The binder covered a largely helical patch of the starvation-inducible DNA-binding protein, where acidic side chains bordered a small nonpolar area.

Target sequence: MSNTNNTTNQIGLEKADMSEVIAKLNSLLSSYHMFYINVRGYHWNVKGEHFFTLHPKFEELYTALQLQIDEIAERILTLGGTPLHAYSDFAQHTSISEDKNVKDGTTCVNGVVSGLQALIAEQRQVSALAVESDDQGTADLVDAYVQEQEKLIWMYNAFLG

Starting binder sequence: MLSPAERARRRRSRRRAALTDPNSPRGRRRAALFRKLERHYRRRMAAGGPGLEQLERAFLRLRSLYAAGEDSPAARRARMRAIVAVLSV

Predicted structure:
Amino acid sequence: MSNTNNTTNQIGLEKADMSEVIAKLNSLLSSYHMFYINVRGYHWNVKGEHFFTLHPKFEELYTALQLQIDEIAERILTLGGTPLHAYSDFAQHTSISEDKNVKDGTTCVNGVVSGLQALIAEQRQVSALAVESDDQGTADLVDAYVQEQEKLIWMYNAFLG
Amino acid sequence: MLSPAERARRRRSRRRAALTDPNSPRGRRRAALFRKLERHYRRRMAAGGPGLEQLERAFLRLRSLYAAGEDSPAARRARMRAIVAVLSV
Repeated sequence: MSNTNNTTNQIGLEKADMSEVIAKLNSLLSSYHMFYINVRGYHWNVKGEHFFTLHPKFEELYTALQLQIDEIAERILTLGGTPLHAYSDFAQHTSISEDKNVKDGTTCVNGVVSGLQALIAEQRQVSALAVESDDQGTADLVDAYVQEQEKLIWMYNAFLG
Repeated sequence: MLSPAERARRRRSRRRAALTDPNSPRGRRRAALFRKLERHYRRRMAAGGPGLEQLERAFLRLRSLYAAGEDSPAARRARMRAIVAVLSV
């Protein structure tokens, strides 16, 4: 077999380039899981005068995150990688810190904005690596998330005033 | 056996043959990416703050790698690392 016969994956992308993209996607997947559980904690624990507004909004957010988690994991598989699937691996590779015992509505919303900012920064790095490796499918995937999450930041900042 | 000068000419020829056509969709996307990274660099340098020496080294490395125009797996990995370094500051 020639040296060039096995250089691309099943969708025609260079395997060597995909290892870097896959590693970044697995770090992103880890950050998504951490942010997801933080938002679920906000949904469960928020108290005070904004409860009826924030409680359903946090549910909408983590429901969207759950869908995006599956899409990211399936993109990793499509590229020929293996998505991380252990809590310890998520904790090790996440750029988002656990946010424990948050009950104040304003504090929860600040946590949401910070988490979205972290995901956007990570996704901009993924997008740049994907463009460099001619992986437009990955770039398009994460750029769509960036656009949605930028809109969410504006909305949650409007709550903060 | 090729002389040193002949090897250098062949390396330059292979680099040009490996260059992504700037009029192709791939070449246009890479050029657009470099312009975005250059804008990030300029804004960050103008704003000041910690990490500017690291940022400048990363951007100069990135610029050199883009000017070389090589499209080997090793060259792409080098550009990927420089991209991450520029965007991490």

The target's Asp17, Glu20, Glu132 and Asp134 supplied negative charge, and its Ala128, Leu129 and Val131 formed the nonpolar area. The binder faced them mainly with helices 2 and 4. Nothing was tested at the bench, so all structures and effects on binding were computed. Each trial was compared with the baseline, the best design up to that point.

## Trial 1

Tried L33F/R76F; binding dropped sharply, per the model. The binder's Leu33, in helix 2, had rested on the target's Ala128 and Val131, and its Arg76, in helix 4, had formed a salt bridge with Asp17. The variant could not be placed reliably. Lost charge or crowding by the rings could have been responsible.

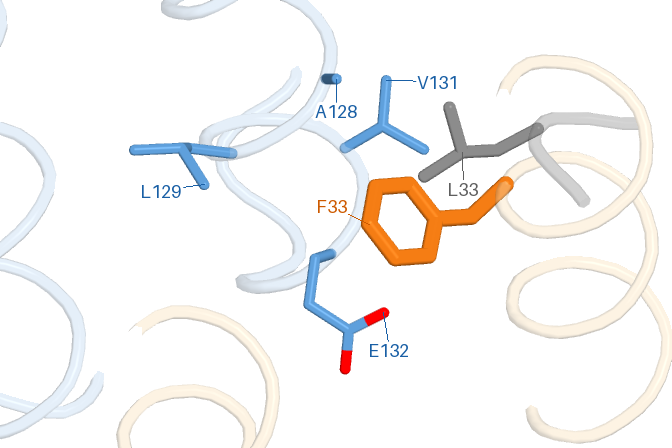
L33F laid onto the earlier pose near Ala128, Leu129 and Val131, with the old side chain gray, the new one orange and target residues blue. Here and below, any dashes link polar atoms that lie close in one sampled model; some don't hold up in repeat predictions, and the text doesn't count them.

## Trial 2

What R30V/L33F/R79K/M80A did was greatly reduce predicted binding. The binder's Arg30 and Arg79 had both paired with the target's Glu132, while Met80 had lain across Asp17, Glu20, Leu129, Glu132 and Ser133. No dependable pose emerged. Lysine kept a positive charge, but valine had none, and alanine probably left methionine's space unfilled.

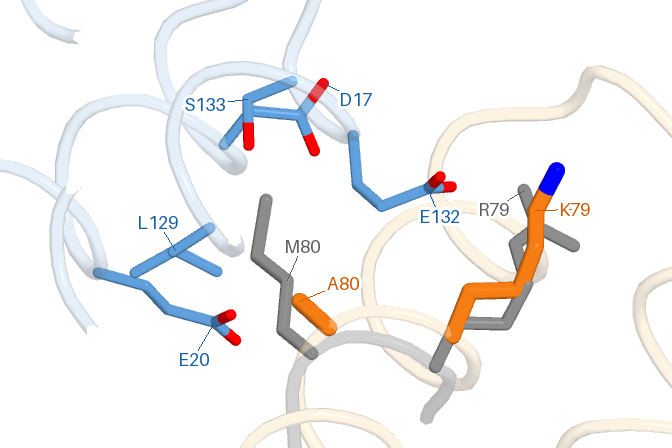
M80A and R79K with the target's Asp17, Glu20, Leu129 and Glu132.

## Trial 3

The effect of Y66V/R79E/R81V/V84H on computed binding was a large reduction. The binder's Tyr66, in helix 3, had hydrogen-bonded to the target's Glu132, Val84 had touched Leu129, and Arg81 had lacked a steady partner. The new pose was uncertain. Turning Arg79, another partner of Glu132, into an acid plausibly introduced repulsion, though that mutation was not isolated.

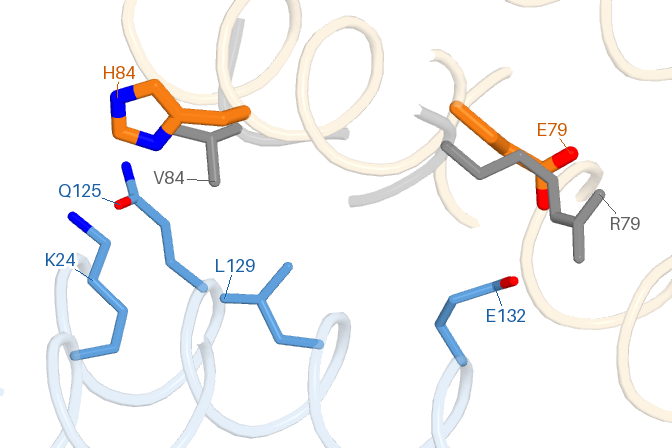
V84H and R79E laid onto the earlier pose beside the target's Leu129 and Glu132.

## Trial 4

The Y66Q/R76N/M80L/L87V change seemed to hurt predicted binding. It shortened the binder side chains that had reached the target's Glu132 (Tyr66), Asp17 (Arg76), Leu129 and its neighbors (Met80), and Gln125 (Leu87). Reach or charge may have mattered, but the placement was too doubtful to tell.

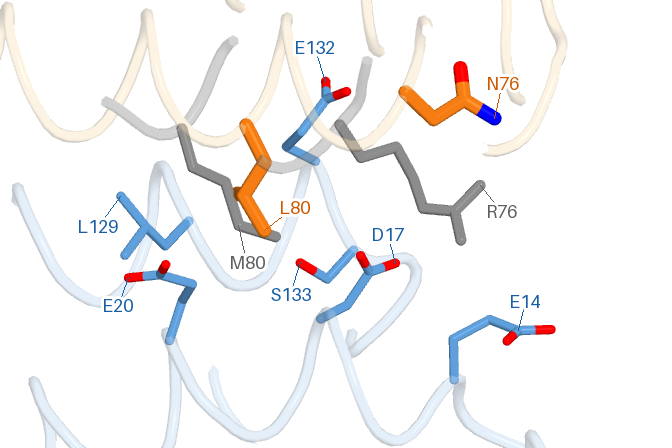
M80L and R76N with the target's Asp17, Glu20, Leu129 and Glu132.

## Trial 5

Tried P73V; modelled binding rose. The binder's Pro73, in helix 4, had made no lasting contact, whereas valine settled against the target's Ala16. This small nonpolar contact, or the backbone hydrogen bond that valine can donate and proline cannot, may have helped. The gain came although the binder's Arg30 lost its bonds to Glu132. P73V joined the baseline.

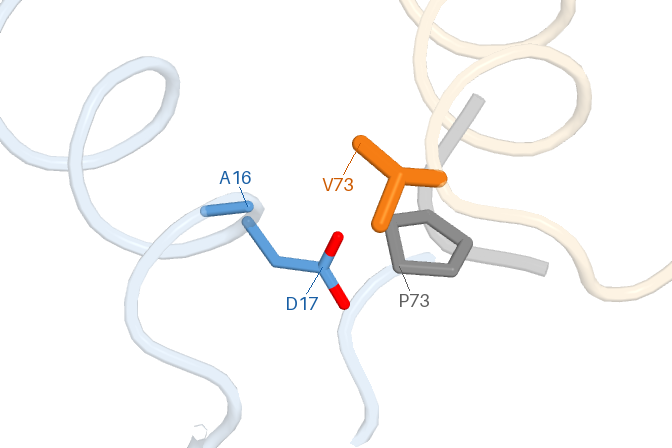
P73V beside the target's Ala16 and Asp17.

## Trial 6

What I83L did was weaken predicted binding. The binder's Ile83, in helix 4, had packed against the target's Leu129 and Glu132; leucine kept Glu132 but traded Leu129 for Ala128. The binder's Arg30 regained its salt bridge to Glu132 and Arg77 bonded to the Ala16 backbone, without making up the difference. Since the two side chains are isomers, isoleucine's branching probably fitted Leu129 better.

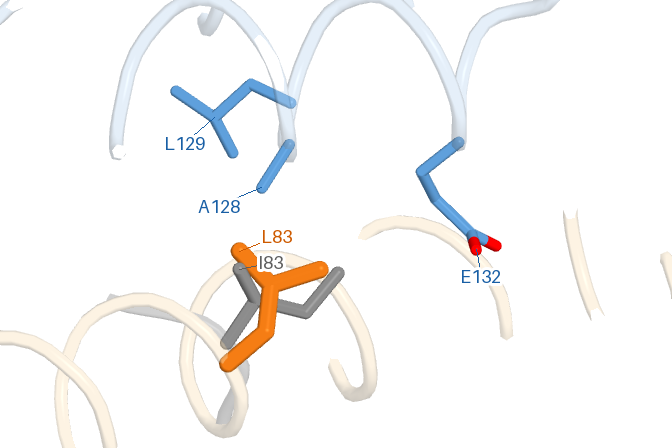
I83L with the target's Ala128, Leu129 and Glu132.

## Trial 7

The effect of L33I/R76K on modelled binding was a steep decline. Both mutations were conservative, yet the model found no convincing pose. Isoleucine may have fitted the target's Ala128 and Val131 less well than leucine, or lysine may not have reproduced arginine's two-pronged hydrogen bonding with an acid such as Asp17.

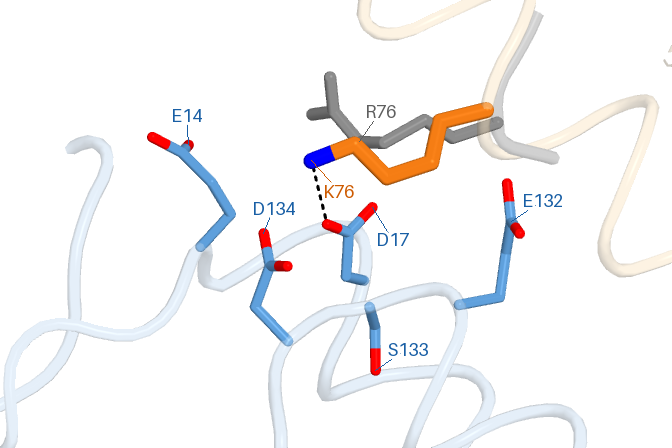
R76K near the target's Glu14, Asp17 and Glu132.

## Trial 8

The Y66K/L87Q change appeared to hurt badly in the prediction. Lysine did not replace the tyrosine's hydrogen bond to the target's Glu132. Gln87, in the binder's tail, stayed on Gln125 and added a bond to the Arg124 backbone. The binder's Arg30 and Arg81 gained salt bridges, but its Ile83 came off Leu129. As in trial 6, new polar contacts apparently did not offset that lost packing.

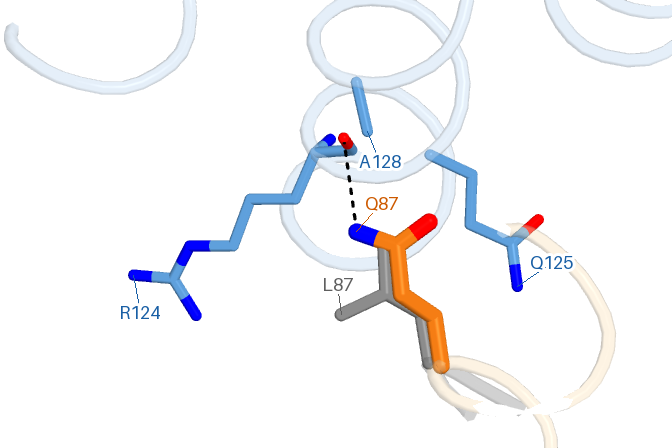
L87Q with the target's Arg124, Gln125 and Ala128.

## Trial 9

Tried R76Q; binding fell, according to the model. Glutamine still touched the target's Asp17 and added a hydrogen bond to the Glu132 backbone, but could not form arginine's salt bridge. The binder's Met80 also slipped off Asp17, while its Arg15 paired with that acid instead. This lone mutation suggested that position 76 needed its charge, although trial 7 hinted that charge might not suffice.

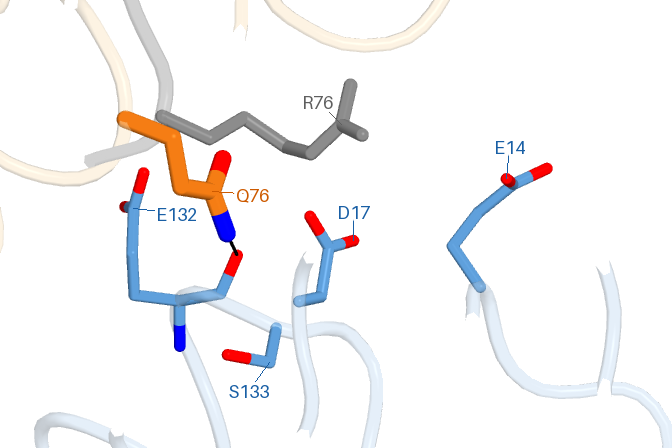
R76Q with the target's Asp17, Glu132 and Ser133.

## Trial 10

What R77P/M80L/V84I/L87N did was cut predicted binding severely. In the baseline, the binder's Arg77 paired with the target's Glu20, Met80 spanned the center of the site, Val84 touched Lys24 and Leu129, and Leu87 met Gln125. The variant had no trustworthy pose. Proline removed a charge and could have distorted helix 4, but the other mutations may have contributed.

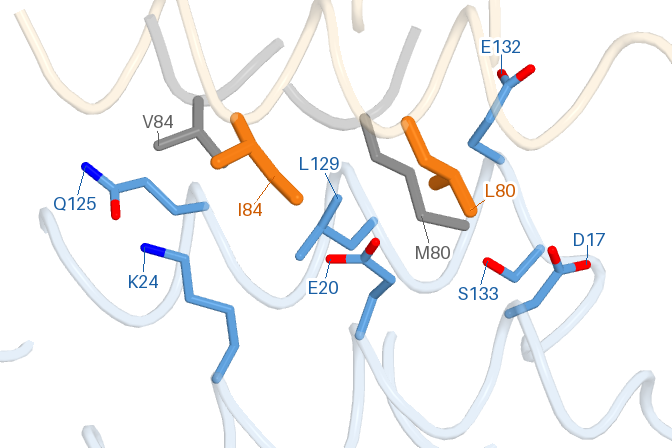
M80L and V84I with the target's Glu20, Lys24, Leu129 and Glu132.

## Trial 11

The effect of A17S/S64D on computed binding was an improvement. Neither binder position, 17 in a loop or 64 in helix 3, held a steady target contact before or after. Elsewhere, the binder's Arg26 gained a hydrogen bond to the target's Glu132 backbone and Arg29 one to Gln136, while Tyr66 lost its bond and Asp71 sat near the like-charged Glu132. These mixed shifts did not clearly explain the gain. Both mutations were carried forward.

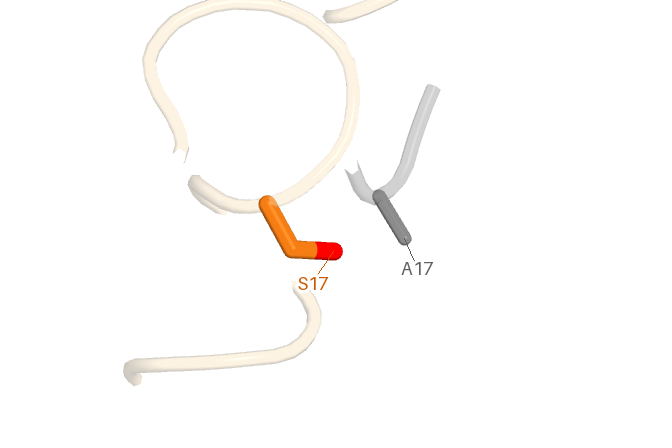
A17S, with no target residue close enough to be drawn.

## Trial 12

The R76S/V84T change seemed to do great harm to predicted binding. Serine offered the target's Asp17 a hydrogen bond in place of a salt bridge, and threonine only grazed Lys24 and Leu129, where valine had packed. The binder's Tyr66 bond returned, but Ser88 lost its bond to Gln125. Lost charge and a hydroxyl at a nonpolar contact were both plausible costs.

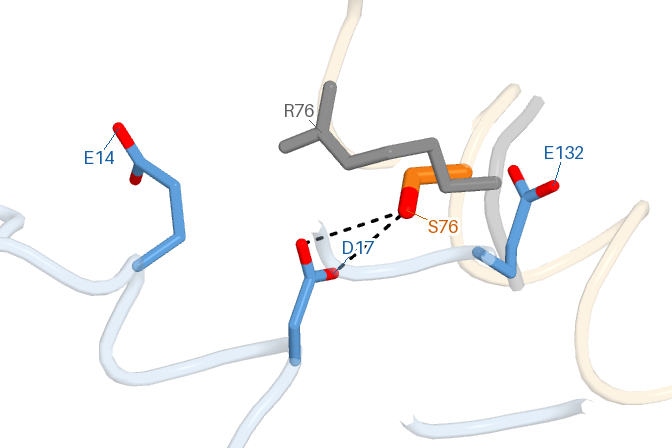
R76S with the target's Glu14, Asp17 and Glu132.

## Trial 13

Tried R26D/R76I/R79A/L87Q; modelled binding fell steeply. The three binder arginines had formed salt bridges with the target's Asp134, Asp17 and Glu132, respectively, and Leu87 had rested on Gln125. No pose could be trusted. Removing so much positive charge, and putting an acid opposite Asp134, probably suited this surface poorly.

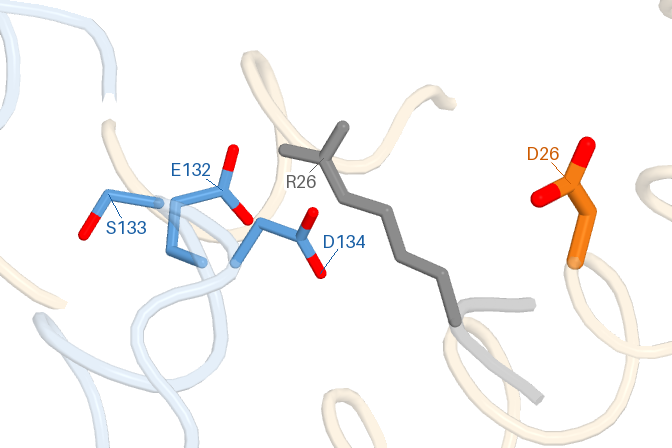
R26D laid onto the earlier pose near the target's Glu132, Ser133 and Asp134.

## Trial 14

What R30M/V73Q/R81H/L87I did was lower predicted binding greatly. The binder's Met30 packed against the target's Val131 and Glu132, which arginine had only brushed. Gln73 stayed on Ala16, Ile87 stayed on Gln125, and His81 grazed Glu20. These contacts did not account for the drop, though losing two arginines may have weakened the general attraction to the acidic patch.

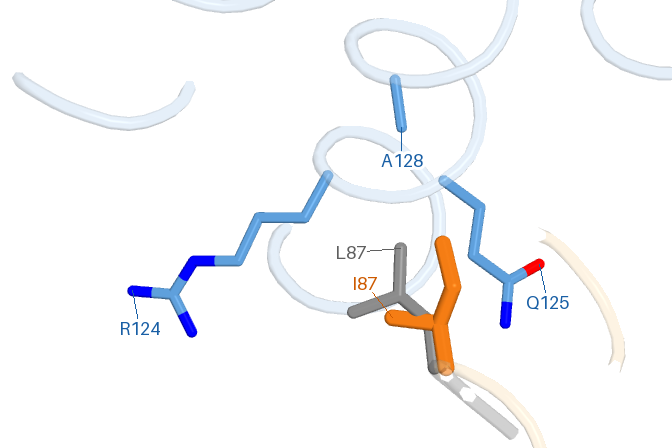
L87I with the target's Arg124, Gln125 and Ala128.

## Trial 15

The effect of R14S/R16S/M80R/S88P on modelled binding was a gain. The binder's Arg80 kept methionine's packing against the target's Asp17, Glu20, Leu129 and Glu132, and added salt bridges to Asp17 and Glu20 and a hydrogen bond to Ser133. A long nonpolar stem with a charged tip seemed well matched to that spot.

Pro88 gave up serine's hydrogen bond to Gln125, but the binder's Leu87 backbone made one instead, Val89 reached Glu122, and Arg81 paired with Glu20. Binder positions 14 and 16, in helix 1, had no steady contact before or after. No mutation could be credited alone, and all four entered the baseline.

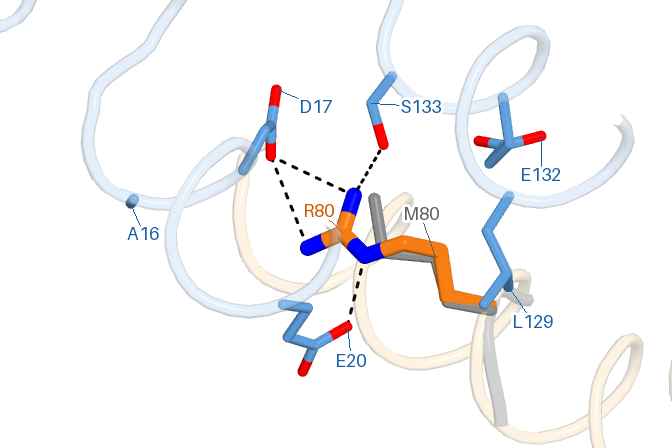
M80R among the target's Asp17, Glu20, Leu129, Glu132 and Ser133.

## Trial 16

The V89H change seemed to do nothing to predicted binding. At the binder's C-terminus, histidine kept valine's contacts with the target's Glu122 and Gln125 and also touched Ala121. A flexible chain end may gain little from extra contact. Valine was retained.

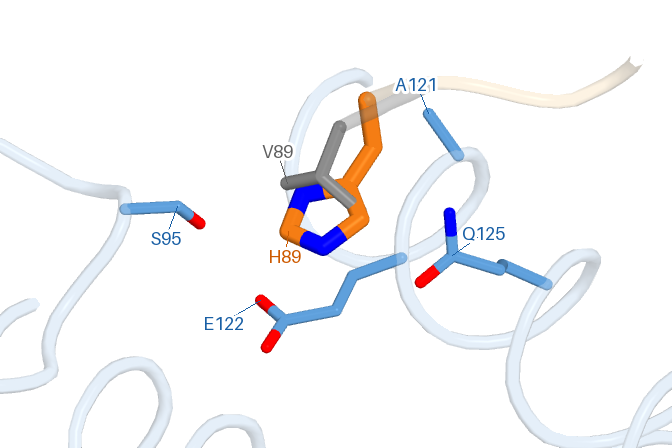
V89H with the target's Ala121, Glu122 and Gln125.

## Trial 17

Tried R26K/R29F/R77Y/R79T; binding dropped heavily, per the model. The binder's Arg26 and Arg29 had paired with the target's Asp134, Arg29 also bonding to Gln136, while Arg77 had paired with Glu20 and Arg79 with Glu132. Only lysine preserved a charge, and the variant found no reliable placement, consistent with a collective need for these salt bridges.

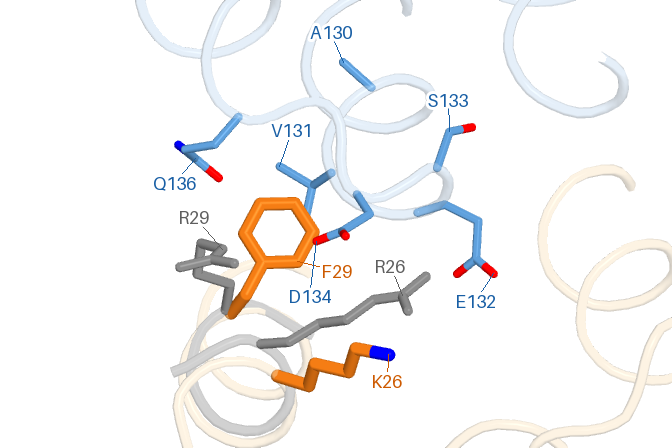
R29F and R26K laid onto the earlier pose near the target's Glu132, Asp134 and Gln136.

## Trial 18

What A5S/S13R/D64A/P88S did was reduce computed binding. Binder positions 5, 13 and 64 remained without steady contacts. Ser88 recovered its hydrogen bond to the target's Gln125, and Val73 touched Ala16 again, but the Leu87 backbone bond and Val89's packing disappeared. Proline may have held the tail in a useful shape, although the loss of Asp64 or the helix 1 mutations could also have mattered.

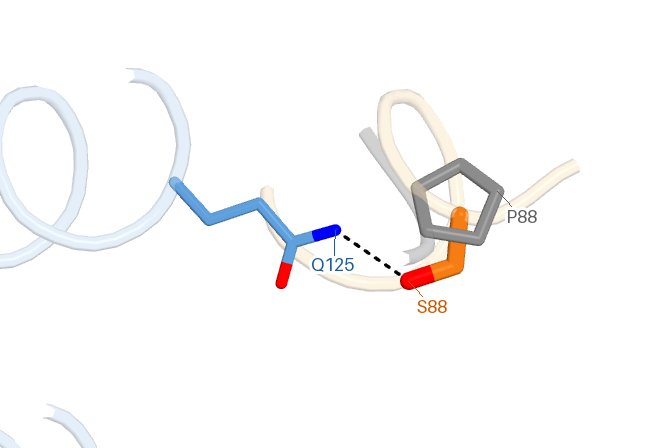
P88S beside the target's Gln125.

## The resulting design

The best design came from trial 15 and carried R14S/R16S/A17S/S64D/P73V/M80R/S88P. It was predicted to bind far better than the starting binder, with a confidently modelled interface.

Final binder sequence: MLSPAERARRRRSSRSSALTDPNSPRGRRRAALFRKLERHYRRRMAAGGPGLEQLERAFLRLRDLYAAGEDSVAARRARRRAIVAVLPV

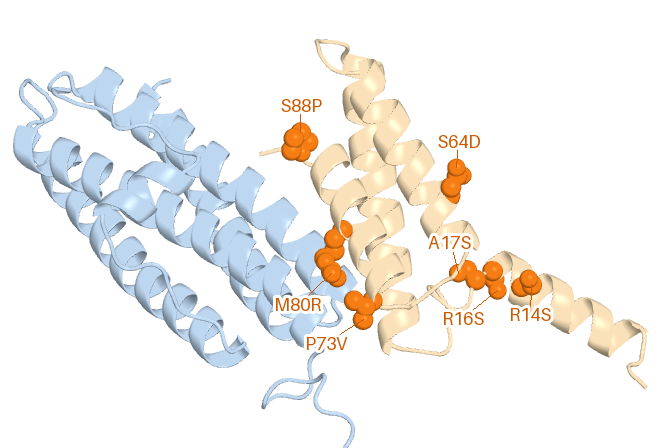
The whole final complex, with the target pale blue, the binder pale orange and side chains that differ from the start as orange spheres.

The predictions favored a binder that met this target's acids with arginines: binder positions 26 and 29 at Asp134, 76 at Asp17, 77 and 81 at Glu20, 79 at Glu132, and 80 between Asp17 and Glu20. Only Arg76 among these was tested alone. Beside the charges, the favored designs kept closely fitting aliphatic side chains, with Leu33 on the target's Ala128 and Val131, and Ile83 and Val84 on Leu129. Valine was preferred to proline at binder position 73, though its Ala16 contact did not persist. The best tail had Pro88, a Leu87 backbone bond to the target's Gln125, and valine or histidine at 89.

The predictions disfavored designs that replaced interface arginines with neutral or acidic residues, reshaped the nonpolar side chains at 33, 83 or 84, or gave up packing on Leu129 in return for polar contacts at the edges. Most of that evidence came from combined mutations, but even the conservative I83L alone lowered predicted binding.